Target, acyl carrier protein: MNKSIKDALNILEREYYKIKGSINQYKVREEILNRVEEMKNRSIEKQNIQNNTTKETVLNAFVKIIEDTGYSDTDYEITENMTVLNIKEKFNLDTWDWFDIMVEVSELFDVHLDDELYLDDVVLKDIIEEILKDI

Starting binder, a 92-residue minibinder: SSSLTLSERNTAFRILILVLRTIIYQISKLMKRIFSSGDADDDVIELIKELYEFFFDDVMDAFEDLVSDEQKRLVRKAFEEDFKDIVDAALQ

Computed backbone of the complex, before any changes:
């Protein structure tokens, strides 16, 4: 085996063992508990959002979270008629970024979002309507 | 599994995403190094693919009871698609 390939495989193995050490199940559960406790401390803000939720409220939350996560070369206006794919392309978001955005919205409104709503061809309006229905 | 709240499952999912992105980043970096050195061939790419899949399965075992089946489907699809992108980027 070529020395360069052997060196590369050794690096990969070392990095994997670092990652495996960080995913110890007890450490993951502790991190979950810490993050949930932080969210309890913000319960007043979450309740106020639920009490005053409209279509515009949900759209504005998406706009803020998308703009905080990604970037656009121009001042592009996000509208409810855009697809997930349109948003990802305009704001330089990968699929993992989109997962994070959807989770953050799910947390903000305390609504479960089915995996079908994550698809590239889904229109933002349909996600917003699902959120409003489940509040 | 059903004992976790929505917030707990979402937090677990965010941690899972972070772990998988770290793996993807390290494999992408390594693939580019191998291709740029001229040492890559189909056998090396297949070996790296086998390791990629092994790492994914090992991570998913650690999260099996912490994330939903829907969340597992989302990350599996994204993780599989990203390997193709890693190879394509290294070839360019």
């Amino acid at each position: 085996m070529n020395k360069s390939i052997k060196d590369a495989l050794n690096i990969l193995e070392r990095e994997y063992y670092k990652i495996k050490g960080s995913i110890n199940q007890y450490k993951v559960r502790e991190e979950i508990l810490n993050r949930v406790e932080e969210m309890k401390n913000r319960s007043i803000e979450k309740q106020n959002i639920q009490n005053n939720t409209t279509k515009e409220t949900v759209l504005n939350a998406f706009v803020k979270i998308i703009e905080d996560t990604g970037y656009s070369d121009t001042d592009y206006e996000i509208t409810e008629n855009m697809t997930v794919l349109n948003i990802k392309e305009k704001f330089n978001l990968d699929t993992w970024d989109w997962f994070d955005i959807m989770v953050e919205v799910s947390e903000l409104f305390d609504v479960h979002l089915d995996d079908e709503l994550y698809l590239d061809d889904v229109v933002l309006k349909d996600i917003i309507e699902e959120i409003l229905k489940d509040i | 599994s059903s004992s976790l709240t929505l917030s707990e499952r979402n937090t677990a999912f965010r941690i899972l995403i972070l772990v998988l992105r770290t793996i993807i980043y390290q494999i992408s970096k390594l693939m580019k190094r191998i291709f740029s050195s001229g040492d890559a061939d189909d056998d090396v790419i297949e070996l790296i693919k086998e390791l990629y899949e092994f790492f994914f399965d090992d991570v998913m075992d650690a999260f099996e009871d912490l994330v939903s089946d829907e969340q597992k489907r989302l990350v599996r699809k994204a993780f599989e698609e990203d390997f193709k992108d890693i190879v394509d980027a290294a070839l360019q």

The site was a largely helical surface of the target. Binder helix 1 lay between two target regions, one running from Ile5 through Leu12, Tyr16 and Ile23 to Ile32 and Arg35, the other from Asp94 through Trp96, Phe99 and Val103 to His112 and Asp115. Binder helix 2 covered the first region and helix 3 the second. All structures and binding outcomes described here were computed from modeled complexes, and none was measured.

The first candidate, A62S, changed a helix 2 alanine that only grazed target Ile23 and Gln25. Its predicted engagement with the target remained steady, and the starting binder was kept. Serine brushed the same residues, suggesting that a small side chain at this edge could be polar or nonpolar.

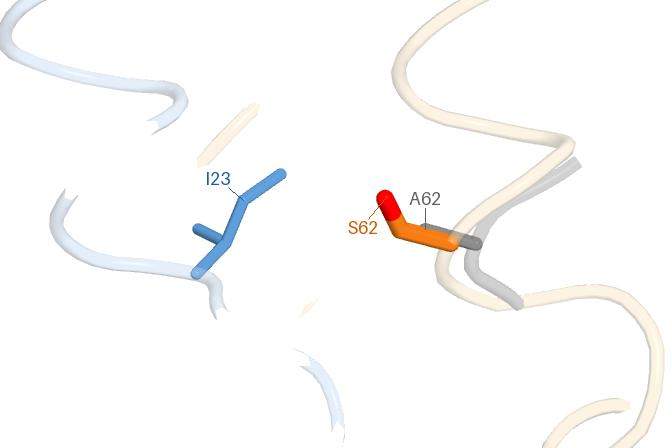
A62S beside target Ile23, with the old side chain in gray, the new one in orange and target residues in blue. These views use one predicted model apiece and draw its polar contacts as dashes; the text counts only contacts that most of the models share.

In L4Y/I24V/L51I/V75A, binder Leu4 had made no lasting target contact and Leu51 had skimmed target Leu9 and Leu12. Binder Ile24 and Val75 had both rested on target Trp96, and Val75 on Phe99 too. The variant was predicted to keep about the same affinity and was not adopted. Binder Val24 and Ala75 drew back from the aromatic rings, Tyr4 and Ile51 made only glancing contacts, and Arg14 paired with target Asp100. The other binder residues around those rings may have made up for the trimming.

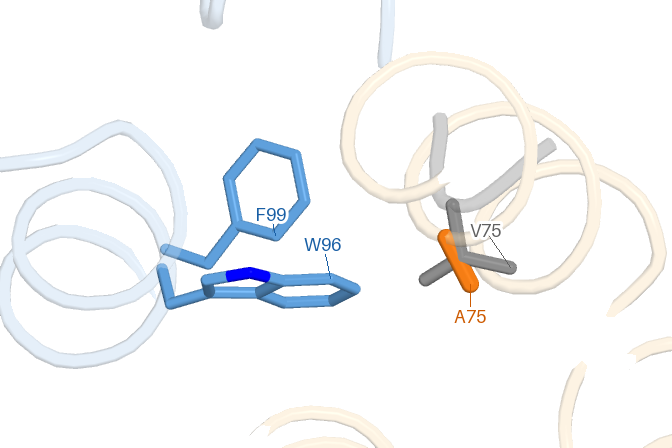
V75A with target Trp96 and Phe99.

L66I/E70K altered a helix 2 leucine lying against target Val28, Arg29 and Ile32, and a helix 3 glutamate hydrogen-bonded to target His112, near Asp114 and Asp115. The candidate was expected to fall far short of the best design so far. Binder Ile66 lost its hold on the target, while Lys70 gave up the histidine bond and formed no salt bridge with the aspartates. Either loss could have been responsible, and several hydrogen bonds elsewhere also disappeared.

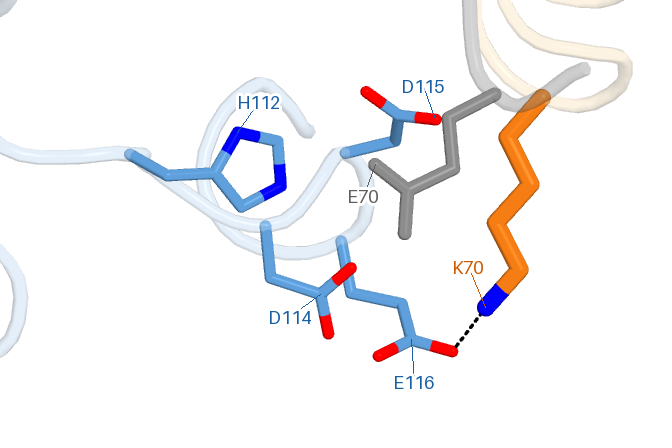
E70K with target His112, Asp114, Asp115 and Glu116.

Next came T11K/T22M/I23F/D58Y. Binder Thr11 had sat against target Ile32 and Arg35, binder Thr22 and Ile23 against target Ile19, and binder Asp58 had bonded to target Tyr16 and Lys20. The substitutions were predicted to leave a much poorer binder. Binder Lys11 moved toward target Met39 while staying beside the like-charged Arg35, Met22 lost contact, Phe23 stayed in place, and Tyr58 lost the polar bonds. Every new side chain was larger, so crowding was plausible, though no single cause was isolated.

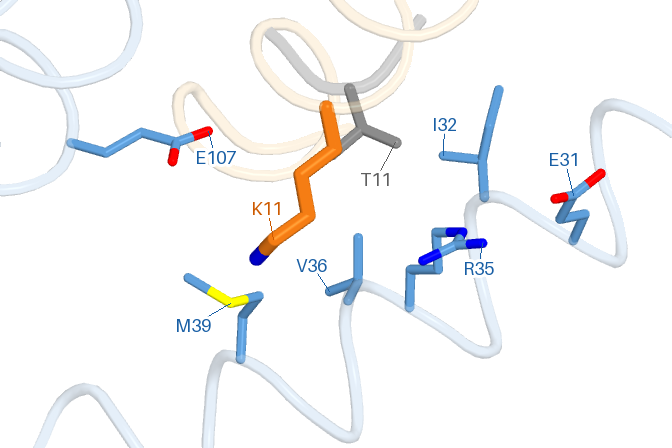
T11K among target Glu31, Ile32, Arg35, Val36, Met39 and Glu107.

L6H replaced the leucine near the start of helix 1, which had nestled against target Asp110, Val111 and His112. In the model, the change impaired binding. The histidine only brushed target Val111 and His112, and neighboring binder Ser7 lost its hydrogen bond to target Glu107. A polar ring probably covered this loop less well than leucine did.

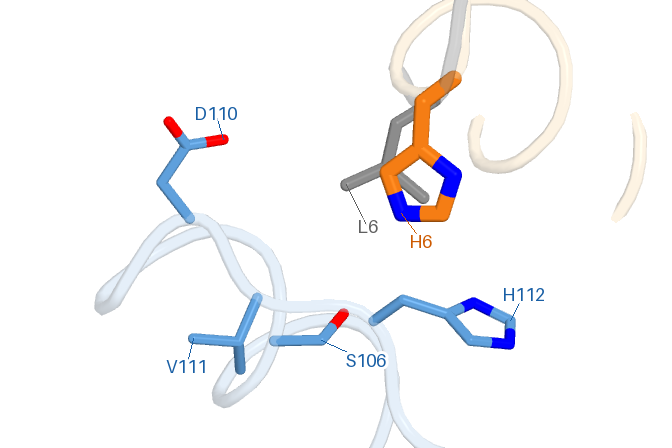
L6H with target Ser106, Asp110, Val111 and His112.

L30M/F79V changed binder Leu30, which had contacted target Ala8 and Leu12, and binder Phe79, which had leaned on target Trp96. Predicted engagement stayed about level, and the pair was set aside. Binder Met30 also reached target Leu9, and Val79 still met the tryptophan. Both positions seemed able to accept a different hydrophobic shape.

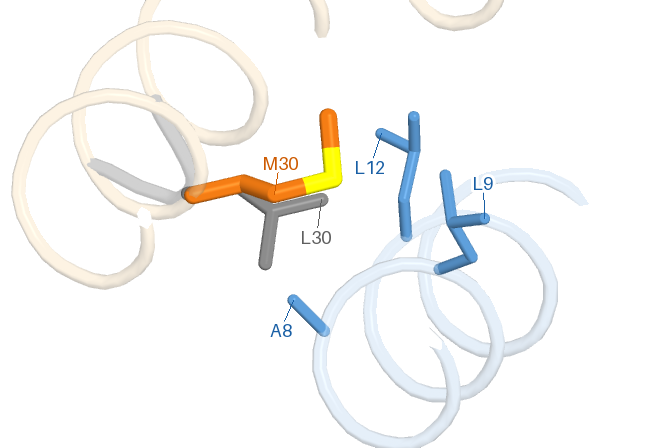
L30M with target Ala8, Leu9 and Leu12.

L6V/R14E shortened the binder leucine on the target's Asp110–His112 loop and reversed the charge of binder Arg14, which had lain on target Val103. The variant was predicted to lose a great deal of affinity. Binder Val6 no longer reached the loop, and Glu14, though still on target Val103, brought a negative charge close to target Asp100. Lost packing and repulsion may both have contributed.

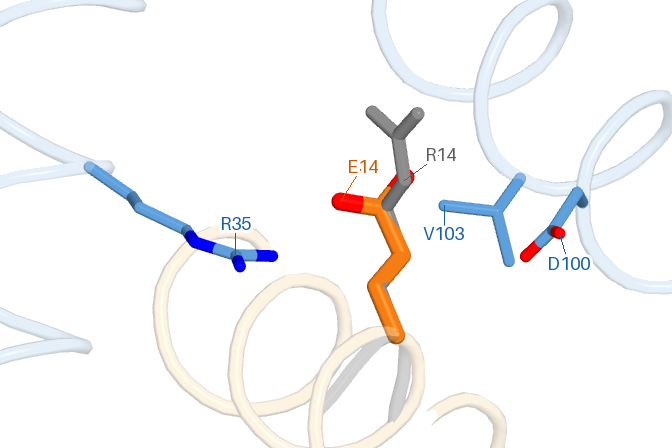
R14E with target Arg35, Asp100 and Val103.

L6Y/I24L substituted the same loop-covering leucine, along with binder Ile24 on target Trp96. The candidate was expected to roughly equal the best design so far, which stayed unchanged. Binder Tyr6 held on to target His112 alone, Leu24 kept the tryptophan contact, and Arg14 paired with target Asp100. Tyrosine perhaps offered enough surface to stand in for leucine, where histidine had not.

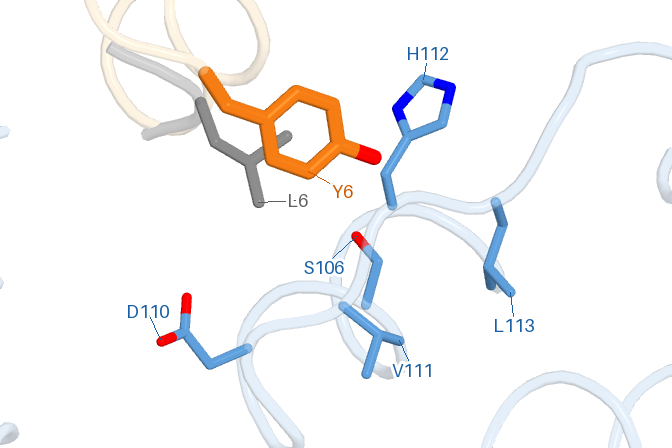
L6Y with target Ser106, Asp110, Val111, His112 and Leu113.

E70D shortened the binder glutamate that bonded to target His112 and lay against Asp115. It was predicted to make a better binder and became the best design so far. The aspartate kept the same partners, including its closeness to the like charges of target Asp114 and Asp115, so the contacts did not explain the gain.

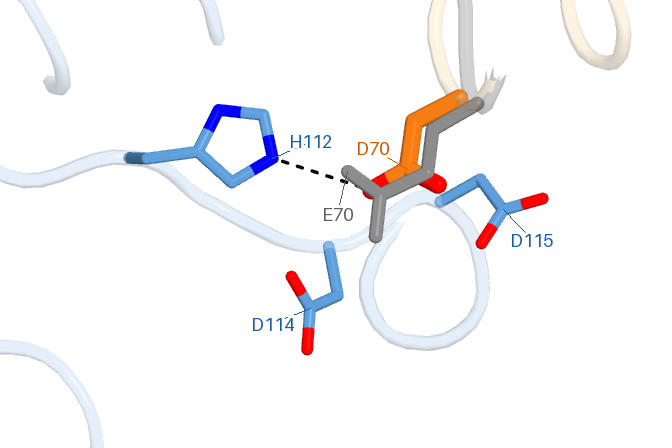
E70D with target His112, Asp114 and Asp115.

L6K/Q26G/V59I/D70L was built on that design. Binder Leu6 had covered the target loop, Gln26 had touched target Glu15, Val59 had touched target Ile23, and Asp70 had bonded to target His112. Together the changes severely impaired modeled binding. Binder Lys6 bonded to the backbone of target Asp110 but left Val111, Gly26 lost contact, Ile59 kept its partner, and Leu70 could not hydrogen-bond to the histidine. That loss was a possible cause, as was placing a flexible glycine within helix 1.

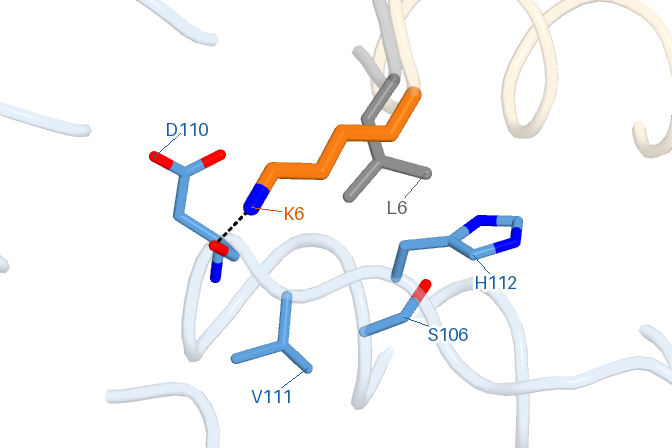
L6K with target Ser106, Asp110, Val111 and His112.

D58S/V59I changed neighbors on helix 2: the aspartate bonded to target Tyr16 and Lys20, and the valine on target Ile23. Computed engagement held steady, and neither substitution was carried forward. Binder Ser58 merely grazed the tyrosine, while Ile59 packed as valine had. The hydrogen bond and salt bridge at position 58 therefore appeared dispensable, which made their loss alone an unlikely explanation for the earlier candidate containing D58Y.

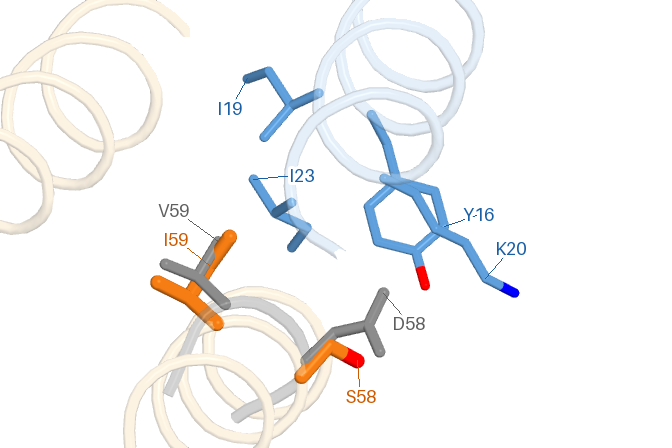
D58S/V59I with target Tyr16, Ile19, Lys20 and Ile23.

In R14Q/A62V, binder Arg14 had rested on target Val103 and Ala62 had just reached target Ile23. The variant was predicted to gain affinity and became the best design so far. Binder Gln14 kept its contact without carrying a charge, and Val62 lightly touched target Ile23, Asn24, Gln25 and Val28. Valine may have filled that edge better, or glutamine may have sat more easily near target Arg35, but the two effects were not separated.

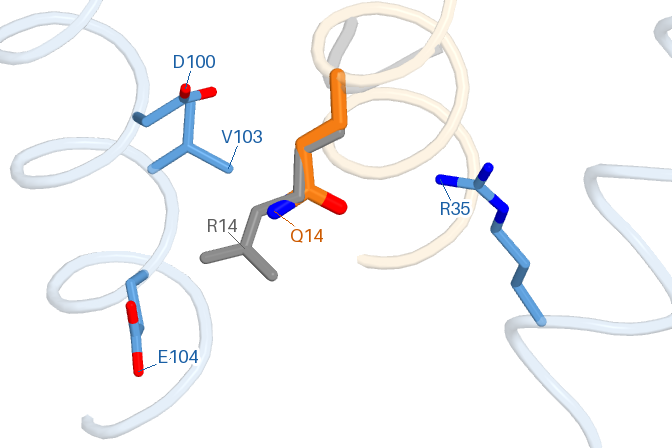
R14Q with target Arg35, Asp100, Val103 and Glu104.

R21N replaced a helix 1 arginine that had formed salt bridges with target Asp94 and Asp97 while lying against Trp96. The candidate was expected to fall well short of the best design so far. The model could no longer place the binder reliably, so no new contacts could be read. Short, neutral asparagine presumably could neither pair with the acids nor cover the ring as arginine had.

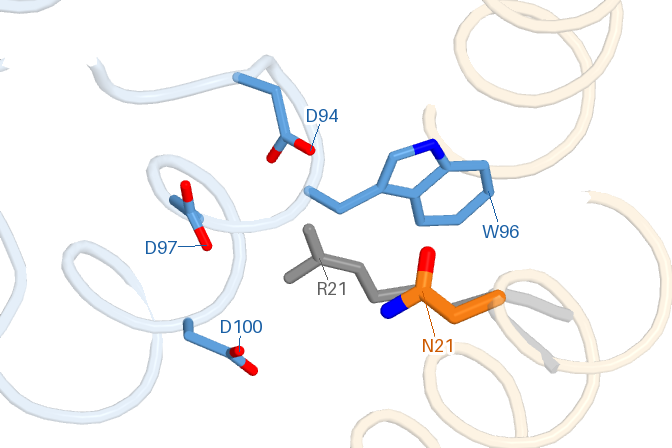
R21N, laid onto the earlier design's pose, with target Asp94, Trp96, Asp97 and Asp100.

S68A changed a binder loop serine at the fringe of target His112. It was predicted to leave binding essentially unchanged and was not kept. Alanine made the same faint contact, suggesting that the hydroxyl had contributed little.

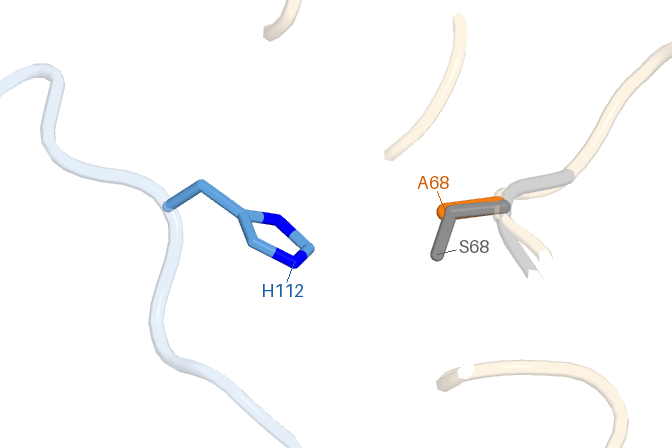
S68A beside target His112.

In N10S/L18Y/D39Q/R73H, binder Asn10 had touched target Val103 and bonded to Ser106, and binder Leu18 had grazed target Arg35. Binder Asp39 had bonded to target Asn2 and touched Ile5, and binder Arg73 had paired with target Asp115. The set sharply weakened predicted binding. Binder Ser10 retained only slight contacts, Tyr18 and His73 made no lasting ones, and Gln39 bonded to target Ser4 instead. The polar links lost at positions 10 and 73 were plausible causes, although neither was tested alone.

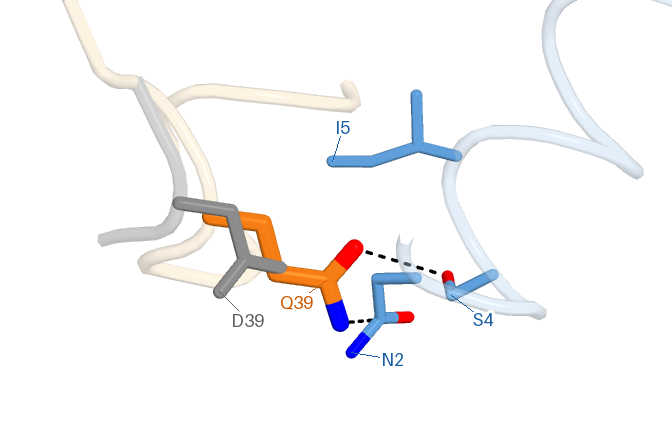
D39Q with target Asn2, Ser4 and Ile5.

E8Y/F13W/L20F/L74K involved binder Glu8 on target Ile32, Phe13 on target Phe99 and Val103, Leu20 on target Trp96, and Leu74 on target Phe99, Asp115 and Tyr118. Predicted engagement fell steeply. The new side chains kept those partners, binder Tyr8 added target Leu33 and Val36, and Lys74 formed a salt bridge with target Asp115. However, the binder shifted, and its Asp70 lost the bond to target His112. Larger rings and a charge beside the aromatic patch may have disturbed the overall fit despite the local gains.

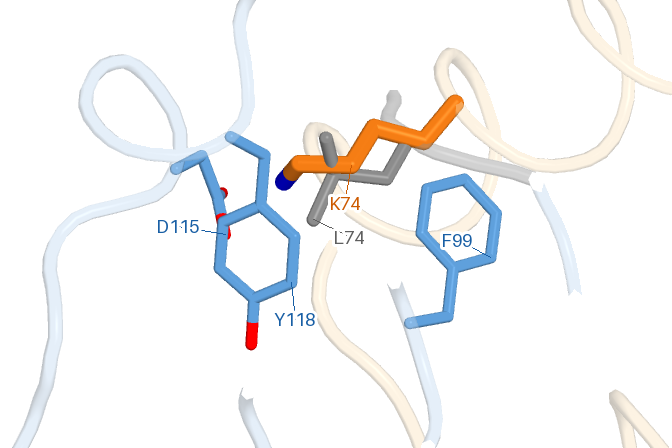
L74K with target Phe99, Asp115 and Tyr118.

R33Y/F55H/F63L/L74F touched all three helices. Binder Arg33 had met target Ala8, Phe55 had covered target Leu12 and Tyr16, Phe63 had met target Val28, and Leu74 had lain against target Phe99, Asp115 and Tyr118. The variant was predicted to lose much of its affinity, and no dependable binding arrangement emerged. A polar histidine over hydrophobic residues or extra bulk at position 74 might have been at fault, but there were no contacts to check.

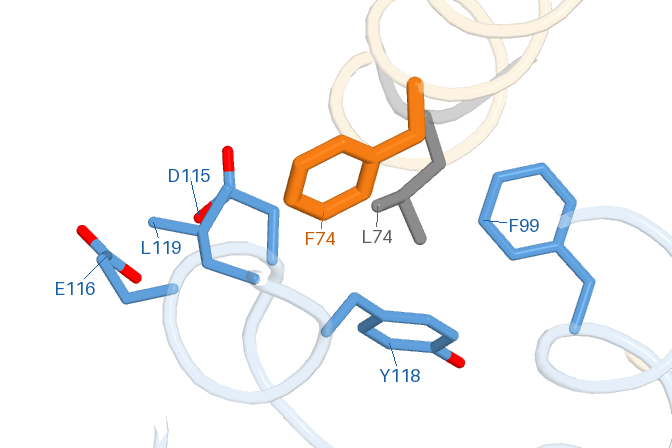
L74F with target Phe99, Asp115, Glu116, Tyr118 and Leu119.

In L18E/I27V/F55M/D70E, binder Leu18 had skimmed target Arg35, Ile27 and Phe55 had rested on target Leu12, Phe55 also on Tyr16, and binder Asp70 had bonded to target His112. The candidate was expected to surpass the best design so far and replaced it. Binder Glu18 formed a salt bridge with target Arg35, and nearby binder Ile15 gained contact with target Ile32 and Arg35. Binder Val27, Met55 and Glu70 kept their main partners. The salt bridge was an appealing explanation, but it was not isolated, and the result did not show that returning to glutamate at position 70 had helped.

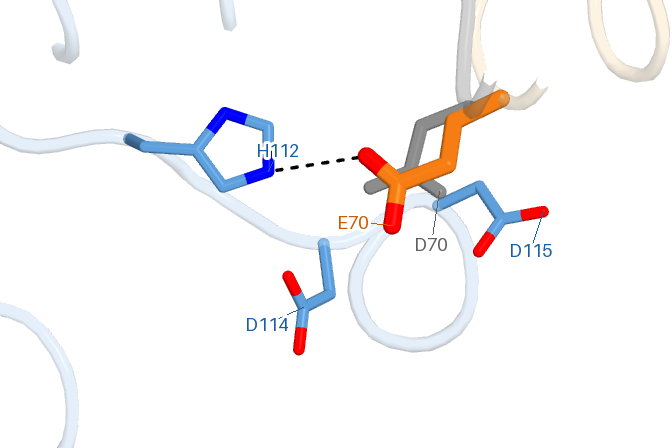
D70E with target His112, Asp114 and Asp115.

That design was the overall best, with a confidently modeled interface and far better predicted binding than the start. It carried R14Q/L18E/I27V/F55M/A62V, with position 70 back at its original glutamate.

Final binder: SSSLTLSERNTAFQILIEVLRTIIYQVSKLMKRIFSSGDADDDVIELIKELYEFMFDDVMDVFEDLVSDEQKRLVRKAFEEDFKDIVDAALQ

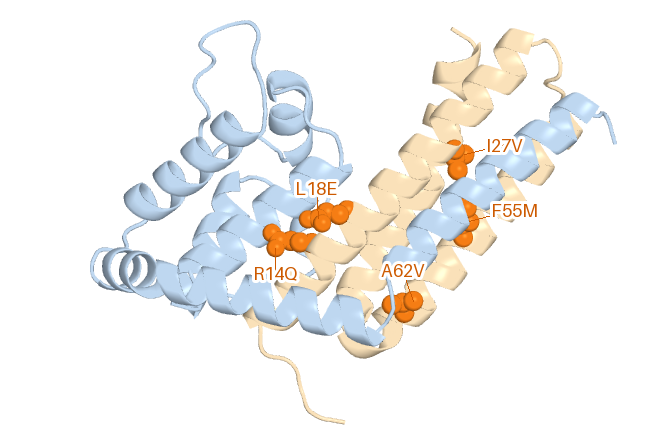
The final complex, with the target in pale blue, the binder in pale orange and side chains differing from the start as orange spheres.

The predictions favored a binder that surrounded target Trp96 and Phe99 with hydrophobic side chains and placed an arginine at position 21 to reach target Asp94 and Asp97. That arginine was the most clearly demonstrated requirement. They also favored leucine at binder position 6, with tyrosine apparently tolerated, and an acid at 70 bonded to target His112 despite the neighboring aspartates. Aspartate won the only direct comparison there.

On the other flank, the favored design used hydrophobic residues at binder positions 27, 30 and 55 over target Leu12, and leucine at 66 against target Val28 and Ile32. Binder Gln14, Glu18 and Val62 arrived in improved combinations, while Asn10, Arg73 and Leu74 were only replaced in much poorer ones, so the evidence for each was indirect. Binder positions 24, 58, 59, 68, 75 and 79 tolerated smaller or similar residues.

The predictions argued against asparagine at binder position 21 and histidine at 6. Less directly, they argued against an acid at 14 beside target Asp100, lysine or leucine at 70, and enlarging several helix 1 contact residues at once.